# Minibinder design review: phage protein p31

The target is putative protein p31 from Acyrthosiphon pisum secondary endosymbiont phage 1.

Target sequence: MEIKVIENIEQFYRFFTDKAKVGYAMENNGEYQLKNNQLYVGVYEGLMLVGFFSIEFIRNKLIEVHPVFEPGFRGQYALAATKRFSNWLINNIHFSTVITYVPEKTPWGKVICQLMKMRKVGVIDNALTAGHHQINMTLYQVTKEELVNGWKQRR

Starting binder sequence: LDHVLKYFPENAGELRDLIERIRGNEVGIEVLMILVNAYRSGMITKDEFFEILEDEVREVEEEEAQ

The two are predicted to dock like this:
């Protein structure tokens, strides 16, 4: 597994437009669009892009991060990738705080946040529209110091 | 589910109690299995396993009380 910035935007664009690959992170009616304020960090198995982390720069030192993985790579592979990405993030991106949000009833998303020592901040009601349903999202945060200490305190 | 207790011999009683508290909740059981596999693969420690599972159990109980 290799973690690196996605340099081939056309490959990255096709991955984003495949709703099945990003469906758990995106609304059914919305297609993901590349944004100028985002960085995309790929997860590679050999030459194959199997997932990525989006980084949105909300403020100078506040970033929002979301993992997106192929269905077959959402289990233990995504956990391992998240650990590697966290180390990459600490060493490569200027930030004070990371936020993310996870749809309710998303077991892997909850475990990833808790494994990263992220703190639950609250619930955003009706934050995601999926077909005719609205879904609440749980907001998580972690500071850079907490993220670094979480890795060092692993026993 | 009883088969997962063998991976935590020193904590089997505590784990059994936690499992009973979520047994009827599909999301909670899925979280449990994720945590078991992560522990067996060396991704998390025993302390992390129980900390995360206890948080999930508490959340499940809060939802069911509403």
């Amino acid at each position: 597994m290799e973690i690196k910035v996605i340099e081939n935007i056309e490959q990255f664009y096709r991955f984003f437009t495949d709703k099945a690959k990003v469906g758990y992170a995106m609304e059914n009616n919305g297609e993901y669009q590349l944004k100028n304020n985002q960085l995309y960090v790929g997860v590679y198995e050999g030459l194959m892009l199997v997932g990525f982390f989006s980084i949105e720069f909300i403020r100078n030192k506040l970033i929002e991060v979301h993992p997106v993985f192929e269905p077959g790579f959402r289990g233990q592979y995504a956990l391992a990738a998240t650990k590697r990405f966290s180390n990459w993030l600490i060493n490569n991106i200027h930030f004070s705080t990371v936020i993310t949000y996870v749809p309710e009833k998303t077991p892997w998303g909850k475990v990833i946040c808790q494994l990263m020592k992220m703190r639950k901040v609250g619930v955003i009601d009706n934050a995601l529209t999926a077909g005719h349903h609205q879904i609440n999202m749980t907001l998580y945060q972690v500071t850079k110091e907490e993220l670094v200490n979480g890795w060092k305190q692993r026993r | 589910l009883d088969h997962v207790l063998k991976y935590f011999p020193e904590n089997a009683g505590e784990l059994r109690d936690l499992i009973e508290r979520i047994r009827g909740n599909e999301v909670g059981i899925e979280v449990l299995m994720i945590l078991v596999n992560a522990y067996r693969s060396g991704m998390i420690t025993k302390d992390e396993f129980f900390e995360i599972l206890e948080d999930e159990v508490r959340e499940v109980e809060e939802e069911e009380a509403q």

Nothing here has been measured: all structures and effects on binding are computed predictions.

## Helix 3 and the target surface around P107

Round 1 tests V31Y/E48Q/I52V, which is predicted to weaken the association relative to the starting design. Beforehand, binder V31 rests on target P107 and V111, while on helix 4, binder E48 pairs with target R154 and binder I52 lies against target Q114 and L115. The variant cannot be placed reliably on the target, so the loss cannot be traced to any one change. The start remains the working design.

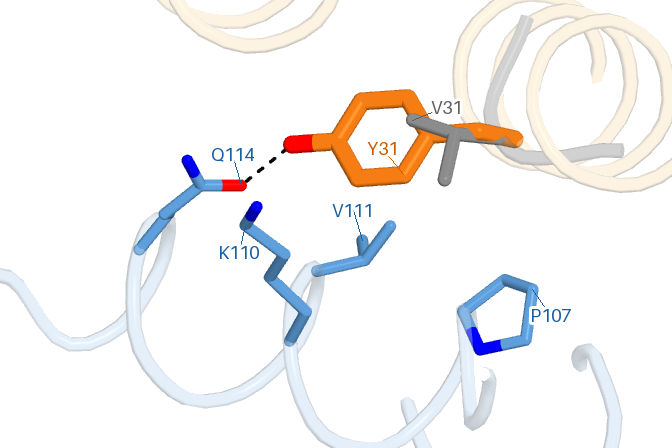
V31Y beside target P107, K110, V111 and Q114, with the old side chain gray, the new one orange and target residues blue. Each close-up shows one of several predicted models, with close polar atoms joined by dashes; the discussion ignores those that don't recur across predictions.

Round 2 makes I34V/N37E/T45D, and predicted binding moves downward. In the working design, binder I34 sits on target P107, W108 and V111, binder N37 has a backbone hydrogen bond with target Q76, and the binder's loop residue T45 grazes target R155. No dependable binding arrangement survives. A shorter side chain at 34 may underfill a hydrophobic patch, but the added charges could also matter. None of these changes is kept.

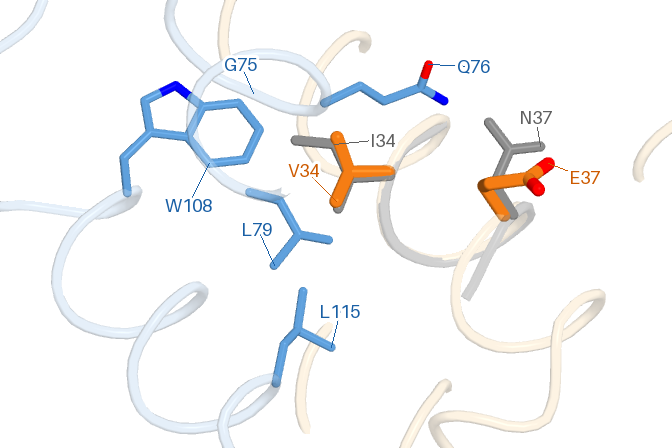
I34V and N37E near target Q76, L79 and W108, with the old binder laid onto the new pose.

With E30I/I34F in round 3, the modelled complex seems more loosely bound. Binder E30 and I34, a helical turn apart, both originally touch target P107, and after the changes the binder's placement is uncertain. Extra hydrophobic bulk apparently does not guarantee a fit here, and the pair is dropped.

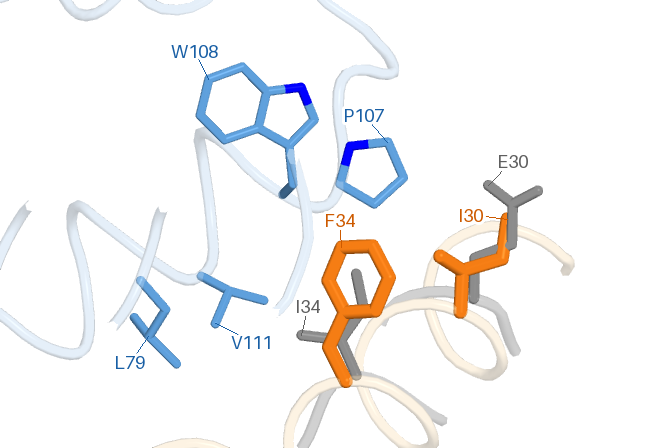
E30I and I34F with target L79, P107, W108 and V111.

In round 4, V27D makes for an essentially unchanged binder in the prediction. Binder V27 leans on target K105, whereas aspartate only brushes target K105 and P107, forming no salt bridge. Binder V31 and I34 lose some packing while L35 and E48 gain some, which may balance out. Valine stays.

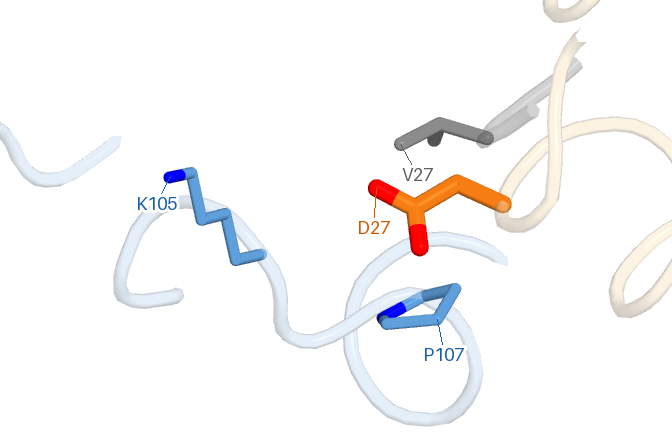
V27D beside target K105 and P107.

## The packing faces of helices 3 and 4

If we introduce I52F in round 5, we see far tighter predicted binding. Binder I52 lies against target Q114 and L115; phenylalanine keeps the Q114 packing and adds a backbone hydrogen bond with that residue. The ring may seat helix 4 better, outweighing the loss of binder V31's contact with target V111 and binder N37's bond with target Q76. I52F enters the working design.

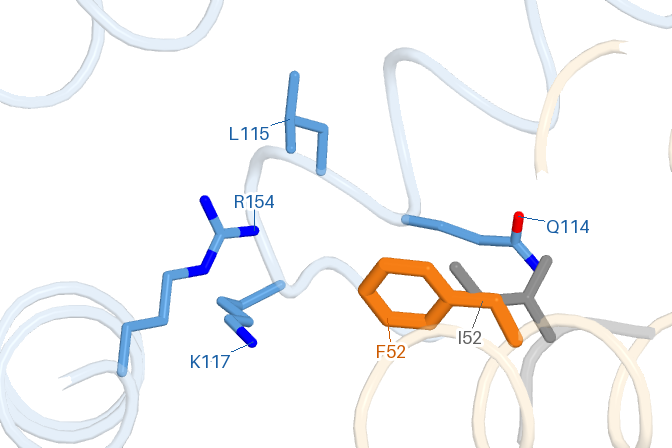
I52F among target Q114, L115, K117 and R154.

The effect of I34W in round 6 is greatly reduced engagement in the model. Binder I34 fits against target P107, W108 and V111 and now has a backbone hydrogen bond with target Q76. With tryptophan, the complex has no trustworthy arrangement. Since the variants carrying valine or phenylalanine also suffer, the site probably needs something close to isoleucine's size and shape. I34 is retained.

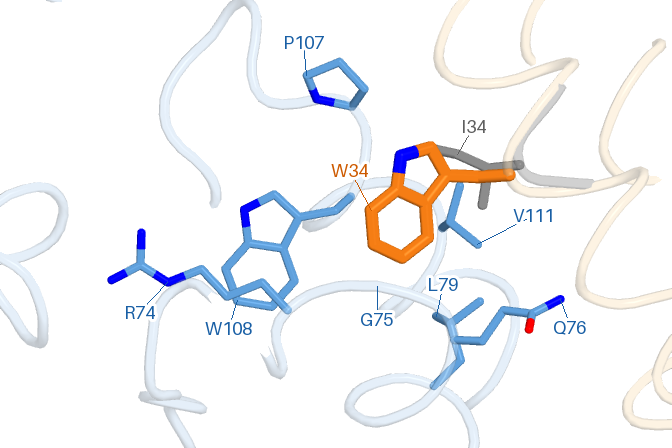
I34W amid target Q76, L79, P107, W108 and V111.

## The polar edges, the loop and position 35

Relative to the working design, E30R/N37D in round 7 leaves the predicted association about the same. Binder R30 rests on target P107 as glutamate does, and binder D37 makes fuller contact with target Q76. The binder's loop gains backbone hydrogen bonds with target R155, but salt bridges to target R154 and K120 disappear, perhaps cancelling the gain. The pair is not adopted.

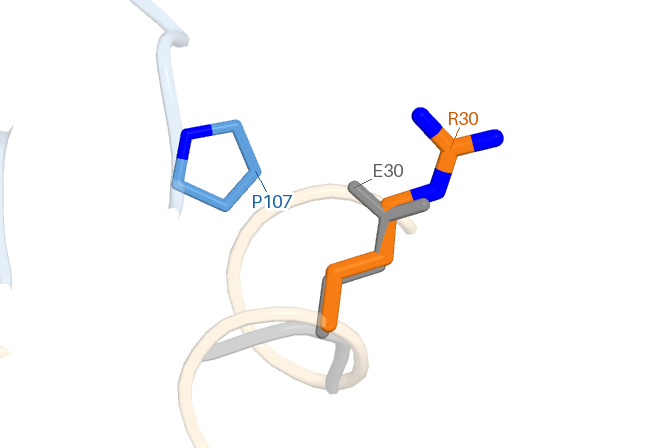
E30R next to target P107.

For N37D/E59D in round 8, the direction of predicted binding is upward. Binder residue 37 only grazes target Q76 before and after. On helix 4, binder E59 bridges to target K110 and K120, while the shorter D59 reaches only K110. These contacts do not explain the gain, and neither change is tested alone. Both are carried forward.

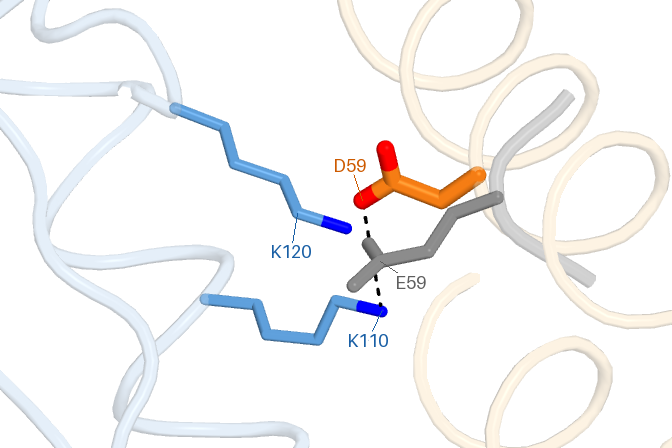
E59D with target K110 and K120.

With S41T/M43F in round 9, the computed complex seems far more loosely bound. Binder residue 41, on helix 3, skims target Q76 either way. In the loop, binder M43 lies across target L79, A80 and K83; phenylalanine keeps the backbone hydrogen bond with K83 but shifts its packing to target Q76 and A80. A rigid ring may fit this helical surface poorly, although S41T could contribute. Both are discarded.

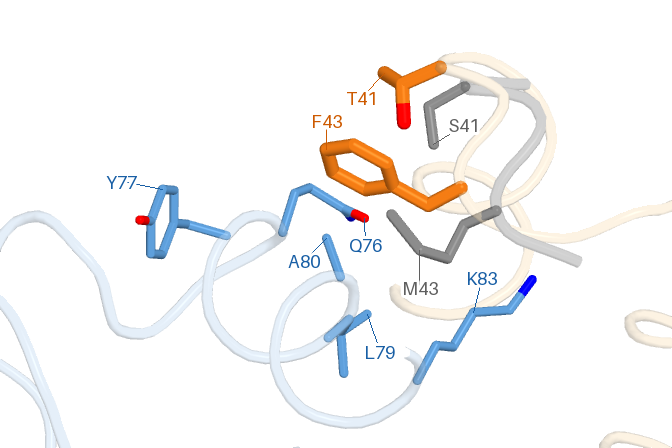
S41T and M43F near target Q76, L79, A80 and K83.

In round 10, E56D makes for a binder of much the same predicted strength. Binder residue 56, on helix 4, holds its salt bridge with target K110, suggesting that the flexible lysine accommodates either acid. New contacts elsewhere, including a hydrogen bond from binder S41 to target Q76, bring no evident benefit. E56 stays.

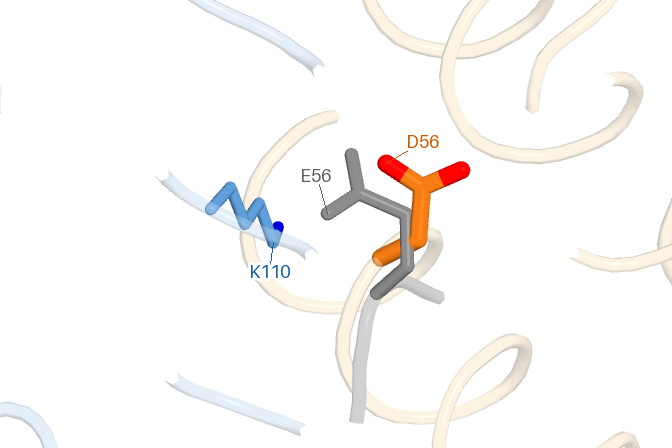
E56D beside target K110.

If we introduce L35Y in round 11, the expected result is much looser binding. Both side chains reach from helix 3 to target V111, but with tyrosine, binder F52 loses its backbone hydrogen bond with target Q114, and target K117 switches from binder E48 to E51. The larger ring may disturb the seating of helix 4. The working design keeps leucine.

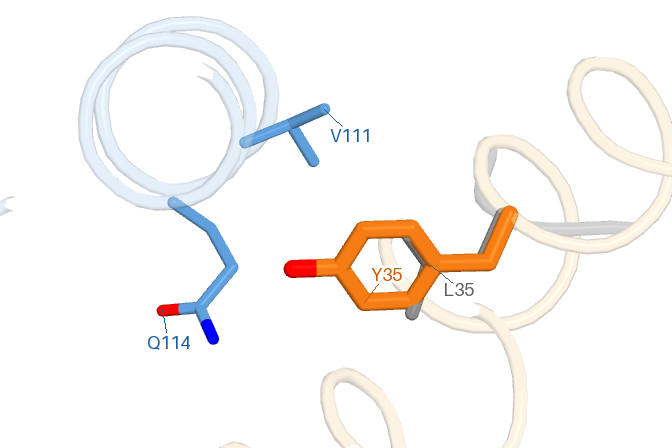
L35Y with target V111 and Q114.

Round 12 applies L35N/M43E, and predicted engagement is comparable to the working design. Binder N35 still touches target V111 and adds a hydrogen bond to target Q114. Binder E43 gives up packing against target L79 and K83, but gains a salt bridge with K83 and a backbone hydrogen bond with target R154. Polar bonds may be compensating for lost hydrophobic contact. Neither change is kept.

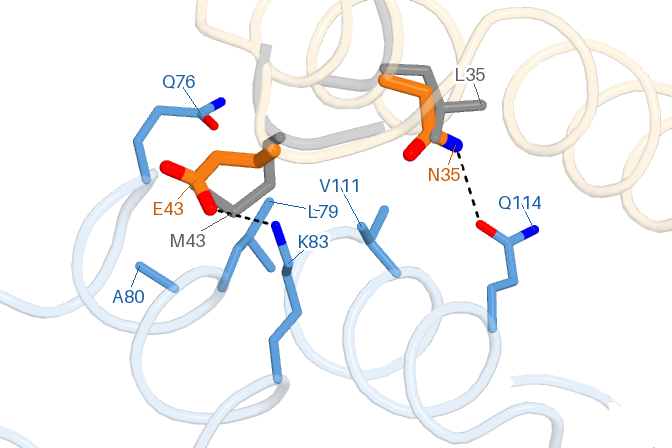
L35N and M43E with target L79, A80, K83, V111 and Q114.

## Contacts around target P107, K110 and K83

Relative to the working design, V27W/E30L/E56Q in round 13 sharply weakens the predicted association. Beforehand, binder V27 and E30 cover target P107, V27 also meets target K105, and binder E56 pairs with target K110. The variant has no well-defined position on the target. Crowding along helix 3 and loss of the charge pair are both plausible causes, and the set is dropped.

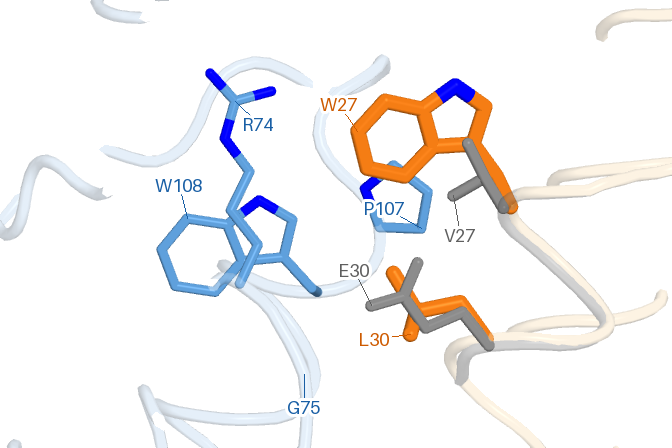
V27W and E30L with target R74, G75, P107 and W108, the old binder overlaid on the new pose.

Round 14 makes E30Q/M43V, and predicted binding goes up. Binder Q30 keeps the contact with target P107 without carrying a charge. Binder V43 no longer packs against target K83 but retains its backbone bond there and still covers target L79 and A80. Binder A38 gains a backbone hydrogen bond with target Q76, and binder E48 moves its salt bridge from target K117 to K83. Compact valine may let the loop settle closer, though the credit cannot be divided. Both join the working design.

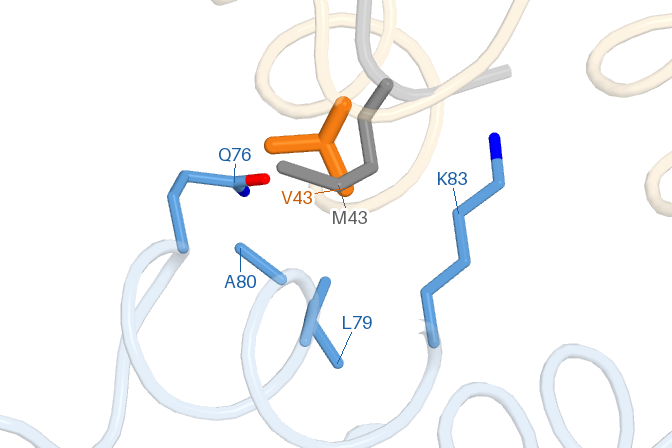
M43V among target Q76, L79, A80 and K83.

## Contacts around target Q114 and Q76

With D55N in round 15, the modelled complex seems just as tightly bound. Binder D55, on helix 4, scarcely reaches target Q114, whereas asparagine lies against it and forms a hydrogen bond. An exposed bond like this may gain little over bonding to water. The working design is unchanged.

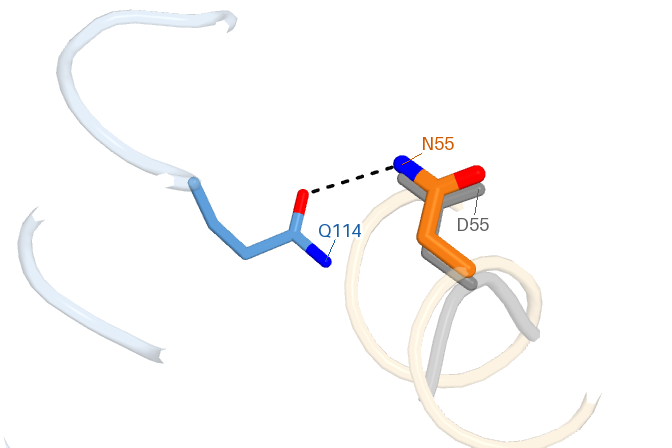
D55N beside target Q114.

In round 16, D37N/K46V/D55N makes for a slightly better predicted binder. Binder residue 37 returns to asparagine and still only brushes target Q76, while binder residue 46, on helix 4, has no lasting target contact in either form. Binder N55 again bonds with target Q114, but since that change is neutral alone, the contacts leave the small gain unexplained. All three are carried forward.

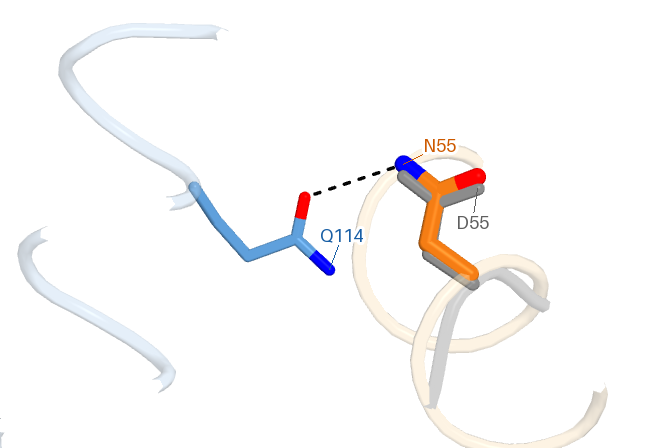
D55N and its target neighbor Q114.

If we introduce E51D/F52Y in round 17, we see looser predicted binding. Binder residue 51 trades its salt bridge with target K117 for one with target K152. Binder Y52 lies against target Q114 and L115, as F52 does by this stage, but loses the backbone bond with Q114 and hydrogen-bonds to target K117. Binder E48 also leaves target W151. Either the hydroxyl or the shorter acid may draw helix 4 out of place. Both are set aside.

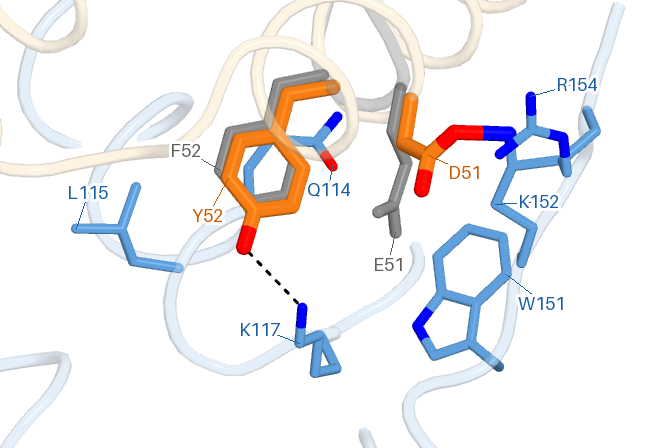
E51D and F52Y with target Q114, L115, K117, W151 and K152.

The effect of N37Q/A38G in round 18 is slightly reduced engagement in the model. The longer binder Q37 makes fuller contact with target Q76, but binder G38 loses alanine's backbone hydrogen bond there, and binder E48 slips off target W151. Glycine may loosen helix 3, although its effect is not isolated. The pair is not kept.

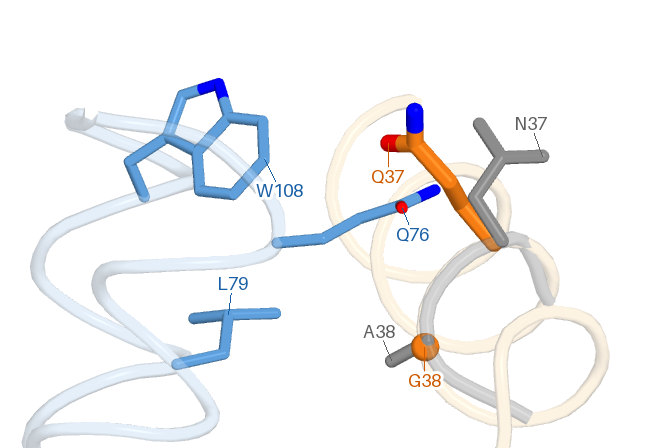
N37Q and A38G near target Q76, L79 and W108.

## The whole interface

The best design is the one from round 16, which differs from the start by E30Q/M43V/K46V/I52F/D55N/E59D. It is predicted to bind far better than the start, and its interface is modelled with confidence.

Final binder sequence: LDHVLKYFPENAGELRDLIERIRGNEVGIQVLMILVNAYRSGVITVDEFFEFLENEVRDVEEEEAQ

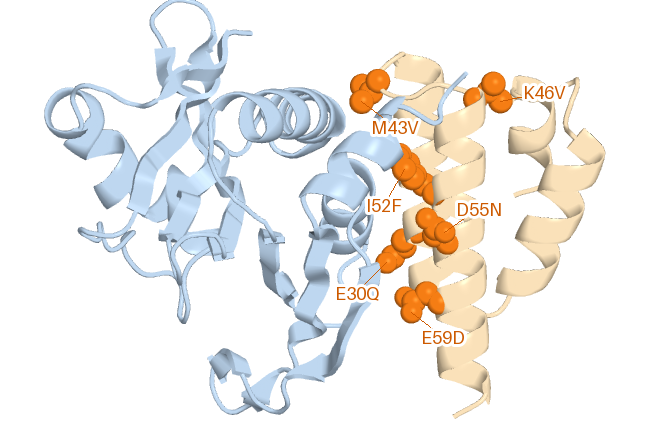
The final complex, with the target pale blue, the binder pale orange and side chains that differ from the start as orange spheres.

On binder helix 3, the predictions favor modest aliphatic side chains, V27, V31, I34 and L35, over the target surface from K105 to V111. Every variant with an aromatic residue at one of these positions fares worse, although only I34W and L35Y are isolated. Isoleucine is the preferred choice at binder position 34, while 27 tolerates aspartate and 35 tolerates asparagine alongside M43E. Binder Q30 suits target P107, and binder A38 is worth keeping for its backbone bond with target Q76.

On binder helix 4, the predictions most clearly favor phenylalanine at 52, against target Q114 and L115. Both later variants that stay docked but lose its backbone bond with Q114 fare worse. Around it, the favored design has acids at binder positions 48, 51, 56 and 59 facing target K83, K117, K110 and K120, with aspartate acceptable at 56 and 59.

In the binder's loop, the predictions lean toward a compact hydrophobic residue at 43, covering target L79 and A80, and away from a ring, though both were tried only with other changes. Overall, they favor close fit over added bulk, and an extra polar contact at the edge does not by itself improve predicted binding.